The target is nucleoside 2-deoxyribosyltransferase from Prochlorococcus: MKKKLYLANSYGFSKQTKKLLPEFIKIFQDLNIEVYEPFERTKHLINNKNYWAYEIAKTNFKDLNSCDCIFAIVNGNPPDEGVMVEIGIATALKKEIFLFRDDFRNCADSDQYPLNLMLFVGISKKNWQKNYFETLEDIKNPKKNFLKWAEWKK

The starting design is an 88-residue minibinder: HQAELEYHKRDVRQREKELKDIAEPLADMNPAFARLKQVPSLTMGEIDALLAQAENFTPEELLHLHQFRKDFVYYQQAKRRYEAVAAQ

Here is the predicted structure of the unmutated complex.
């Protein structure tokens, strides 16, 4: 059975950032991971449904619940609110949580974590850096937790 | 001081680019949004004038326009931070 990954992002609003999504998706597919990208999954709902905003949110929630992990792009200052909510949902559902940030802007609210502290409670008090990636190459770092999780067979 | 000023200047430039990158597909969907690409001269009033005409736009256009407005608020805040540091 393929592992399933929810790719939480706000990249789909911009042509320039949307171009980056295929690079992430290729990394995951090369690791035999099924990717749920919310903009592609929900684009048919926007103009076809009464209460389309609710139906998008409901679909994203169902997709996240069906996945084994969330991989969240947390660029921005602050990061996208919807992405942050989805990380909270994943925390409550005890999914694996991976964070990607290559934004130079500091939006930490303490000296202990690089972002709002609630984003880390579902990861680890001390070892969160192994679930935190600042480059595409770092995602494939064998000393970090994403590649270990992706290759784990049990 | 100089490092702090350069940080805030870079932040403003980054947010300006992010707004232009959102405005580009929005303008492609509807020429009514072409003005939004001129971010440095844009006012919140101009954005709110478009939102006041919400019935004239598709849900997809409104979704992008609301995202743009949200990011524009943060852009204005970043400009104020830069100006405050530059005035020291």
């Amino acid at each position: 059975m393929k592992k399933k990954l929810y790719l939480a992002n706000s990249y789909g609003f911009s042509k320039q950032t949307k171009k980056l999504l295929p690079e992430f998706i290729k990394i995951f597919q090369d690791l035999n991971i099924e990717v749920y990208e919310p903009f592609e999954r929900t684009k048919h709902l926007i103009n076809n449904k009464n209460y389309w905003a609710y139906e998008i949110a409901k679909t994203n929630f169902k997709d996240l619940n069906s996945c084994d992990c969330i991989f969240a792009i947390v660029n921005g200052n602050p990061p996208d609110e919807g992405v942050m909510v989805e990380i909270g949902i994943a925390t409550a559902l005890k999914k694996e949580i991976f964070l990607f940030r290559d934004d130079f802007r500091n939006c930490a609210d303490s000296d202990q974590y690089p972002l709002n502290l609630m984003l880390f409670v579902g990861i680890s008090k001390k070892n969160w850096q192994k679930n935190y990636f600042e480059t595409l190459e770092d995602i494939k770092n064998p000393k970090k937790n994403f590649l270990k999780w992706a290759e784990w067979k049990k | 001081h100089q490092a702090e000023l350069e940080y805030h200047k870079r932040d403003v430039r980054q947010r300006e680019k992010e707004l232009k990158d959102i405005a580009e597909p929005l303008a492609d969907m509807n020429p009514a949004f072409a003005r939004l690409k001129q971010v440095p001269s844009l006012t919140m009033g101009e954005i709110d004038a478009l939102l006041a005409q919400a019935e004239n736009f598709t849900p997809e256009e409104l979704l992008h326009l609301h995202q743009f407005r949200k990011d524009f608020v943060y852009y204005q805040q970043a400009k104020r931070r830069y100006e405050a540091v530059a005035a020291q």

The binder meets the site with two helices. Helix 1 lies along target loops carrying N77 and D103 through N106, then reaches the target's K15 and Q16. Helix 4 covers a hydrophobic patch formed by target residues F13, I46 and W52, and continues to the target's P78 and E81.

All structures here are modeled, so read every effect on binding as a prediction rather than a measurement. Each mutant is built from and compared with the current lead, which at first is the starting design. Substitutions always refer to the binder.

The first mutant is R15E+P59I, and predicted affinity falls sharply. In the lead, R15 hydrogen-bonds to the backbone of target N77, while P59 rests against target I46 and W52. Glutamate cannot donate that hydrogen bond, and isoleucine is bulkier than proline. Either could matter, but the mutant has no reliable bound structure to inspect.

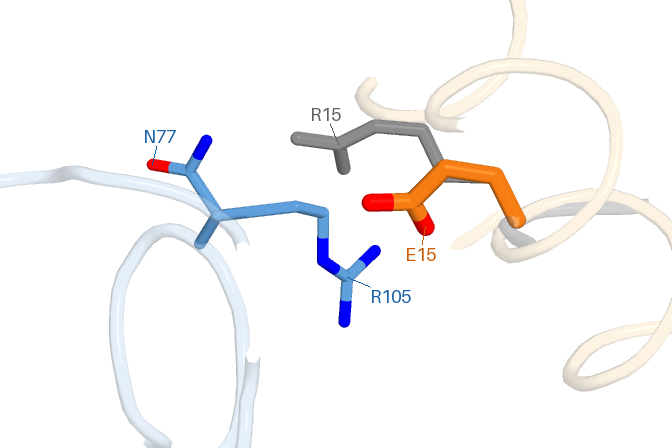
R15E overlaid on the lead's pose near target N77 and R105, with the old side chain in gray, the new one in orange and target residues in blue. Each close-up shows one of several predicted models, with close polar atoms joined by dashes; the text follows the consensus of the predictions, so the two can differ.

R15P+K70F is expected to reduce affinity greatly. Proline removes the side chain that reaches target N77 and tends to disrupt helices. On helix 4, phenylalanine cannot replace the salt bridge from K70 to target E81. Both are plausible costs, though the modeled complex is too uncertain to confirm either.

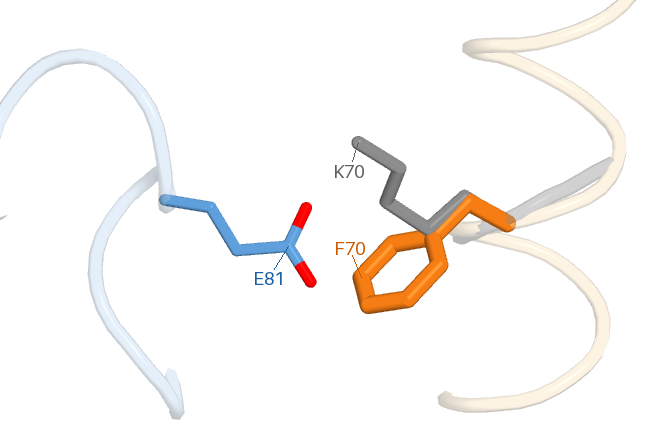
K70F overlaid on the lead's pose, beside target E81.

With E18Y alone, predicted affinity is far lower. E18, on helix 1, forms a salt bridge with target R105 while sitting near the like-charged target D103. Tyrosine would remove both the attraction and the repulsion. No dependable pose emerges, but the result suggests that the salt bridge is worth more, or that the ring fits poorly.

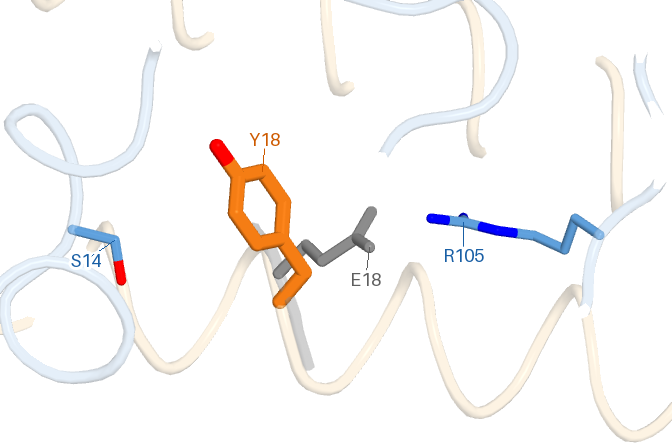
E18Y placed on the lead's pose, with target S14 and R105.

Y74D is computed to be strongly unfavorable. The Y74 ring on helix 4 lies against target P78, a common pairing of an aromatic face with proline. A short, charged aspartate probably cannot supply that surface, although where this mutant would sit is unclear.

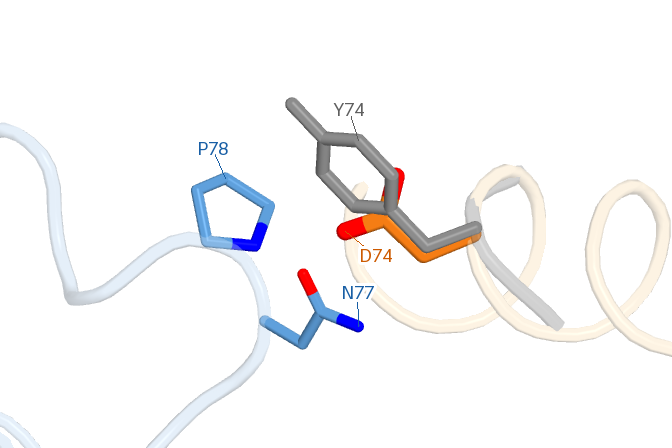
Y74D superimposed on the lead's pose, near target N77 and P78.

R10E+H64G is predicted to impair binding. Glutamate at position 10 still leans on target F104, as arginine did, but glycine gives up most of the contact H64 had with target F13. Binder P25 gains a contact with target K15. Lost packing and a more flexible helix 4 could explain the decline, though the charge reversal may also contribute.

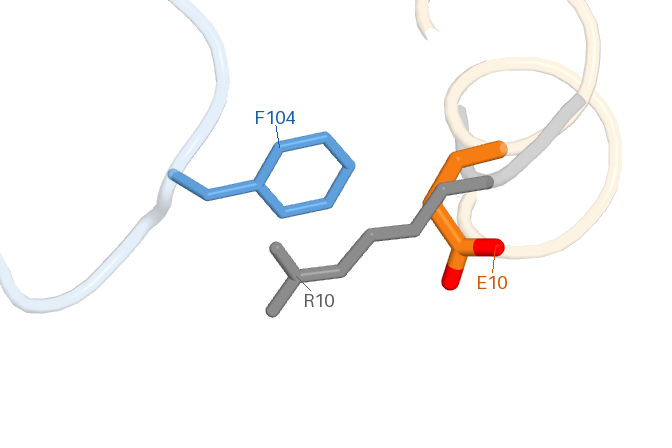
R10E next to target F104.

For P59V+Y74I, predicted affinity falls steeply. Both substitutions put beta-branched residues into helix 4, one where proline met target I46 and W52, the other where tyrosine met target P78. The new contacts cannot be trusted, but hydrophobic character alone seems insufficient at one or both positions.

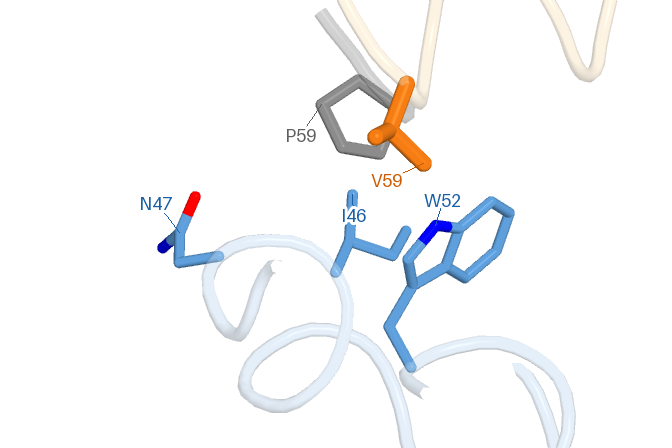
P59V with target I46, N47 and W52.

Q14K+L63Y is expected to reduce affinity by a wide margin. In the lead, Q14 touches target F104, and L63 nestles against target F13 and W52. Tyrosine may crowd that aromatic patch, while lysine brings positive charge toward the loop bearing target R105. Without a credible pose, both ideas remain guesses.

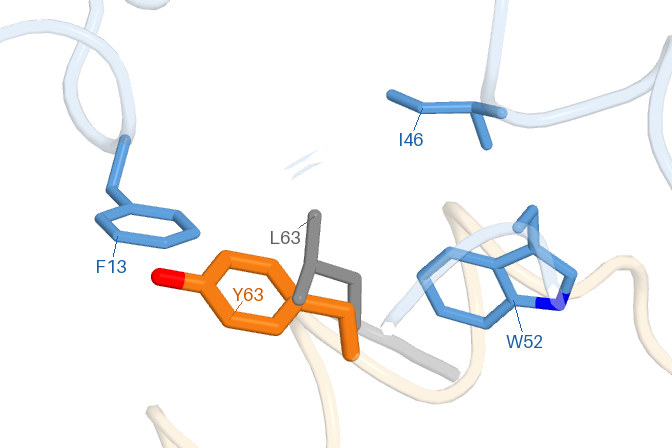
L63Y laid onto the lead's pose, among target F13, I46 and W52.

D11E lowers predicted affinity. Aspartate at this helix 1 position makes a salt bridge with target R105. Glutamate still touches that arginine and adds a hydrogen bond to target N77, but the salt bridge is gone. The charge is the same, so the extra methylene apparently carries the carboxylate out of position.

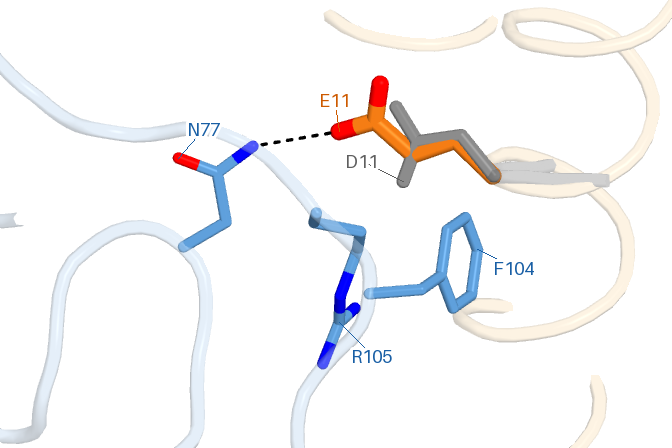
D11E beside target N77, F104 and R105.

R15N+K17L is predicted to impair binding severely. Asparagine can donate a hydrogen bond, but may be too short to reach the backbone of target N77 as arginine does. K17 only grazes target Q16, so leucine has little direct contact to disturb. The mutant's placement is uncertain, and the two effects cannot be separated.

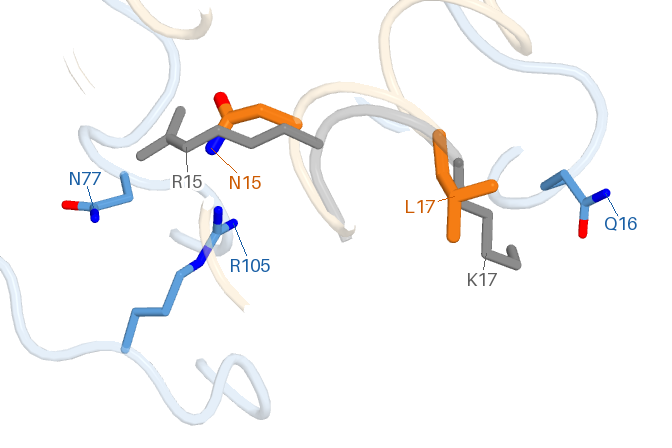
R15N+K17L with target Q16, N77 and R105.

With I22M, predicted affinity rises. Both isoleucine and methionine at this helix 1 position merely brush target F13 and S14, so the contacts do not explain the gain. An unbranched, flexible side chain may simply suit the helix better. This mutant becomes the current lead.

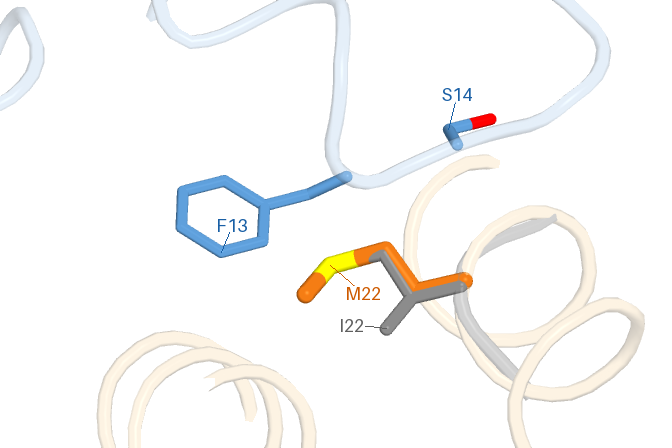
I22M near target F13 and S14.

P59G+H64F is computed to be favorable. Glycine gives up most of proline's contact with target I46 and W52, while phenylalanine keeps histidine's contact with target F13 and extends to target G12. A more hydrophobic ring plausibly suits that surface, but neither substitution is tested alone. Both join I22M in the current lead.

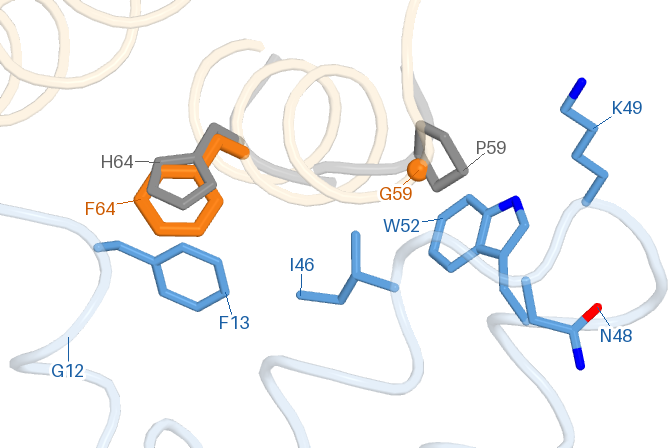
P59G+H64F with target residues including G12, F13, I46 and W52.

For G59Y+L63V, predicted affinity is much lower. Tyrosine spreads across target I46, N47, K49 and W52, where glycine made little contact, and valine retains leucine's partners, target F13 and W52. Touching more of the target evidently guarantees nothing. The large ring may hinder the seating of helix 4, or the shorter valine may fill its space less well.

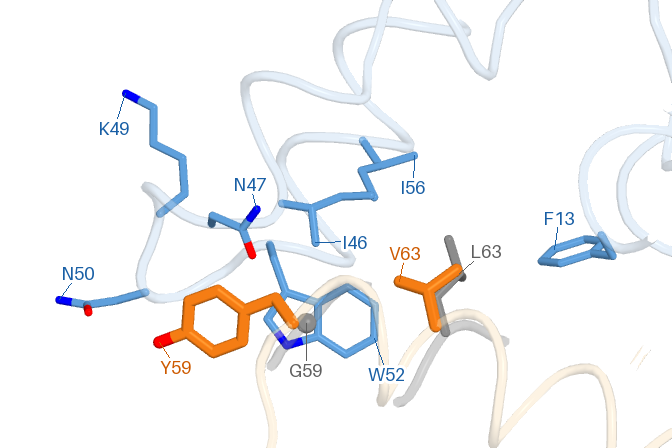
G59Y+L63V with target residues including F13, I46, N47, K49 and W52.

D11Q+R15S is expected to reduce affinity drastically. Neutral glutamine cannot keep the salt bridge from D11 to target R105, and serine is probably too short to replace R15 against target N77. No trustworthy complex results, perhaps because neighboring polar anchors on helix 1 are lost together.

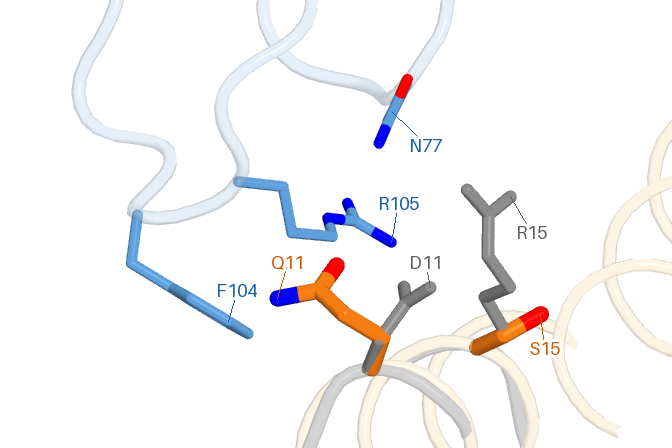
D11Q+R15S overlaid on the lead's pose, with target N77, F104 and R105.

Y7F+G59A is computed to be unfavorable. Y7, on helix 1, lies against target F104 and R105 and hydrogen-bonds to the backbone of target N106. Phenylalanine lacks the hydroxyl and keeps only a glancing contact with target F104. Alanine, meanwhile, restores packing against target I46 and W52. The hydroxyl may be what holds the ring in place, though a cost from alanine cannot be excluded.

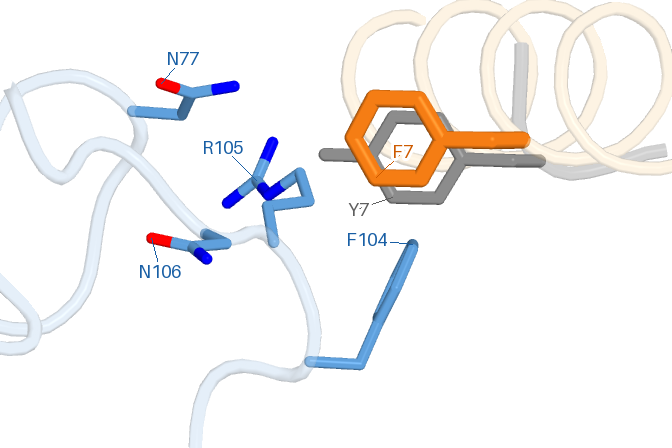
Y7F near target N77, F104, R105 and N106.

Q67R leaves predicted affinity about the same. Both side chains reach from helix 4 to rest on target F13, and glutamine's hydrogen bond to target D80 becomes a salt bridge. The cost of stripping water from the charges may offset their attraction. The current lead keeps Q67.

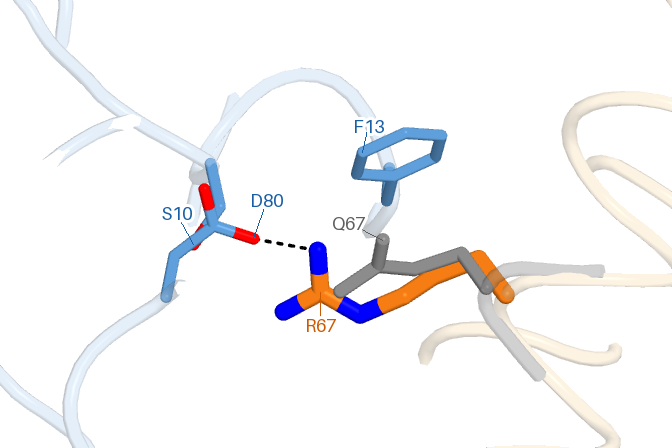
Q67R with target S10, F13 and D80.

With D21S+K70R, predicted affinity is essentially unchanged. Serine keeps aspartate's contact with target Q16 and adds hydrogen bonds to target S14 and the backbone of target K15 and Q16. Binder M22 also settles against target S14. Arginine, however, loses the salt bridge that K70 made with target E81. Gains and losses may cancel, and neither substitution is kept.

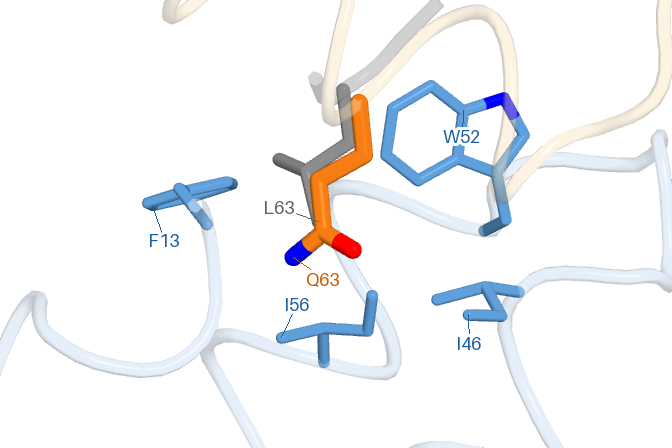
D21S beside target S14, K15 and Q16.

E18D+L63Q is predicted to impair binding. The shorter aspartate loses the salt bridge to target R105, while glutamine puts a polar amide where leucine met target F13 and W52. Either could be responsible. New contacts elsewhere, binder D11 packing against target R105 and binder Y74 hydrogen-bonding to target E81, apparently do not compensate.

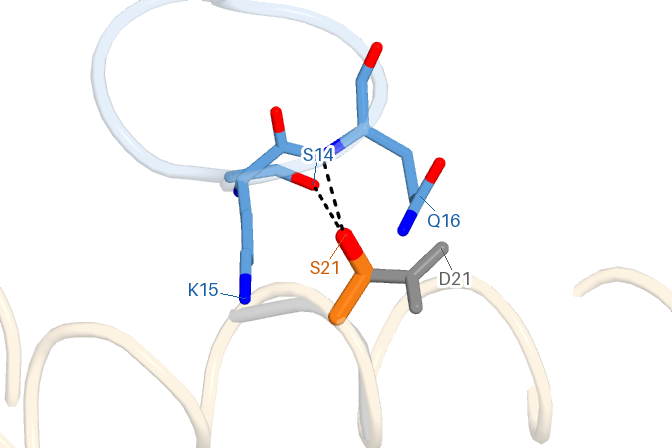
L63Q among target F13, I46, W52 and I56.

R15Q+D28E is expected to enhance affinity. Glutamine preserves the hydrogen bond to the backbone of target N77 while removing a positive charge near target R105. Farther along helix 1, glutamate maintains aspartate's salt bridge with target K15. Binder D11 gains a hydrogen bond to target N77, and binder D11 and Q14 both now press against target R105. Relief of repulsion is an appealing explanation, but D28E may share the credit. Both substitutions are carried forward.

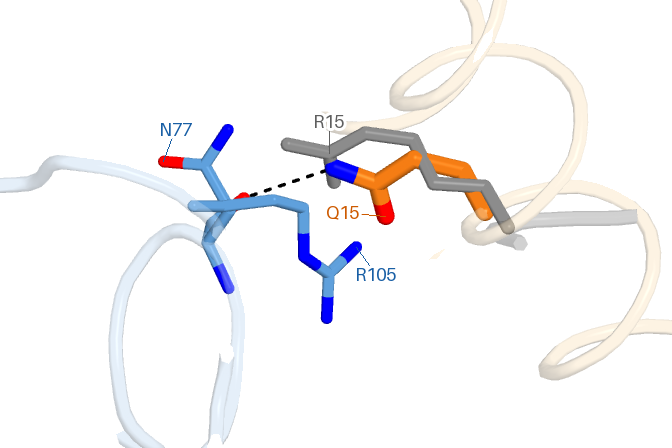
R15Q with target N77 and R105.

The best design overall is R15Q+I22M+D28E+P59G+H64F, with a confidently modeled interface and far higher predicted affinity than the start: HQAELEYHKRDVRQQEKELKDMAEPLAEMNPAFARLKQVPSLTMGEIDALLAQAENFTGEELLFLHQFRKDFVYYQQAKRRYEAVAAQ

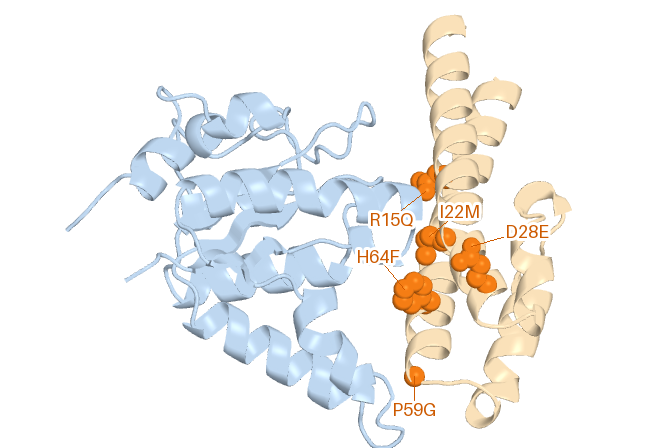
The final complex, with the target in pale blue, the binder in pale orange and side chains that differ from the start as orange spheres.

On helix 1, the predictions favor a precise polar fit around target F104 and R105. Binder D11 and E18 both pair with that arginine, and length appears to matter as well as charge, most clearly at position 11. Binder Y7 supplies a ring and a hydrogen bond to the target backbone, supported by packing from R10 and Q14. Position 15 seems best served by a neutral donor long enough to reach target N77, although it is never changed alone. Methionine is favored at 22, and an acid at 28 complements target K15.

On helix 4, the predictions favor well-fitted hydrophobic residues over target F13, I46 and W52, with leucine at 63 and phenylalanine at 64, accompanied by glycine at 59. Glutamine or arginine at 67 can engage target D80, lysine at 70 pairs with target E81, and tyrosine at 74 covers target P78.

The clearest things to avoid are lengthening binder D11, exchanging E18 for tyrosine and replacing the Y74 ring with a small acid. Paired substitutions also caution against bulk at 59, departures from leucine at 63, and short, acidic or helix-breaking residues at 15. Across this site, the predictions favor side chains of suitable reach and charge over those that merely add contacts.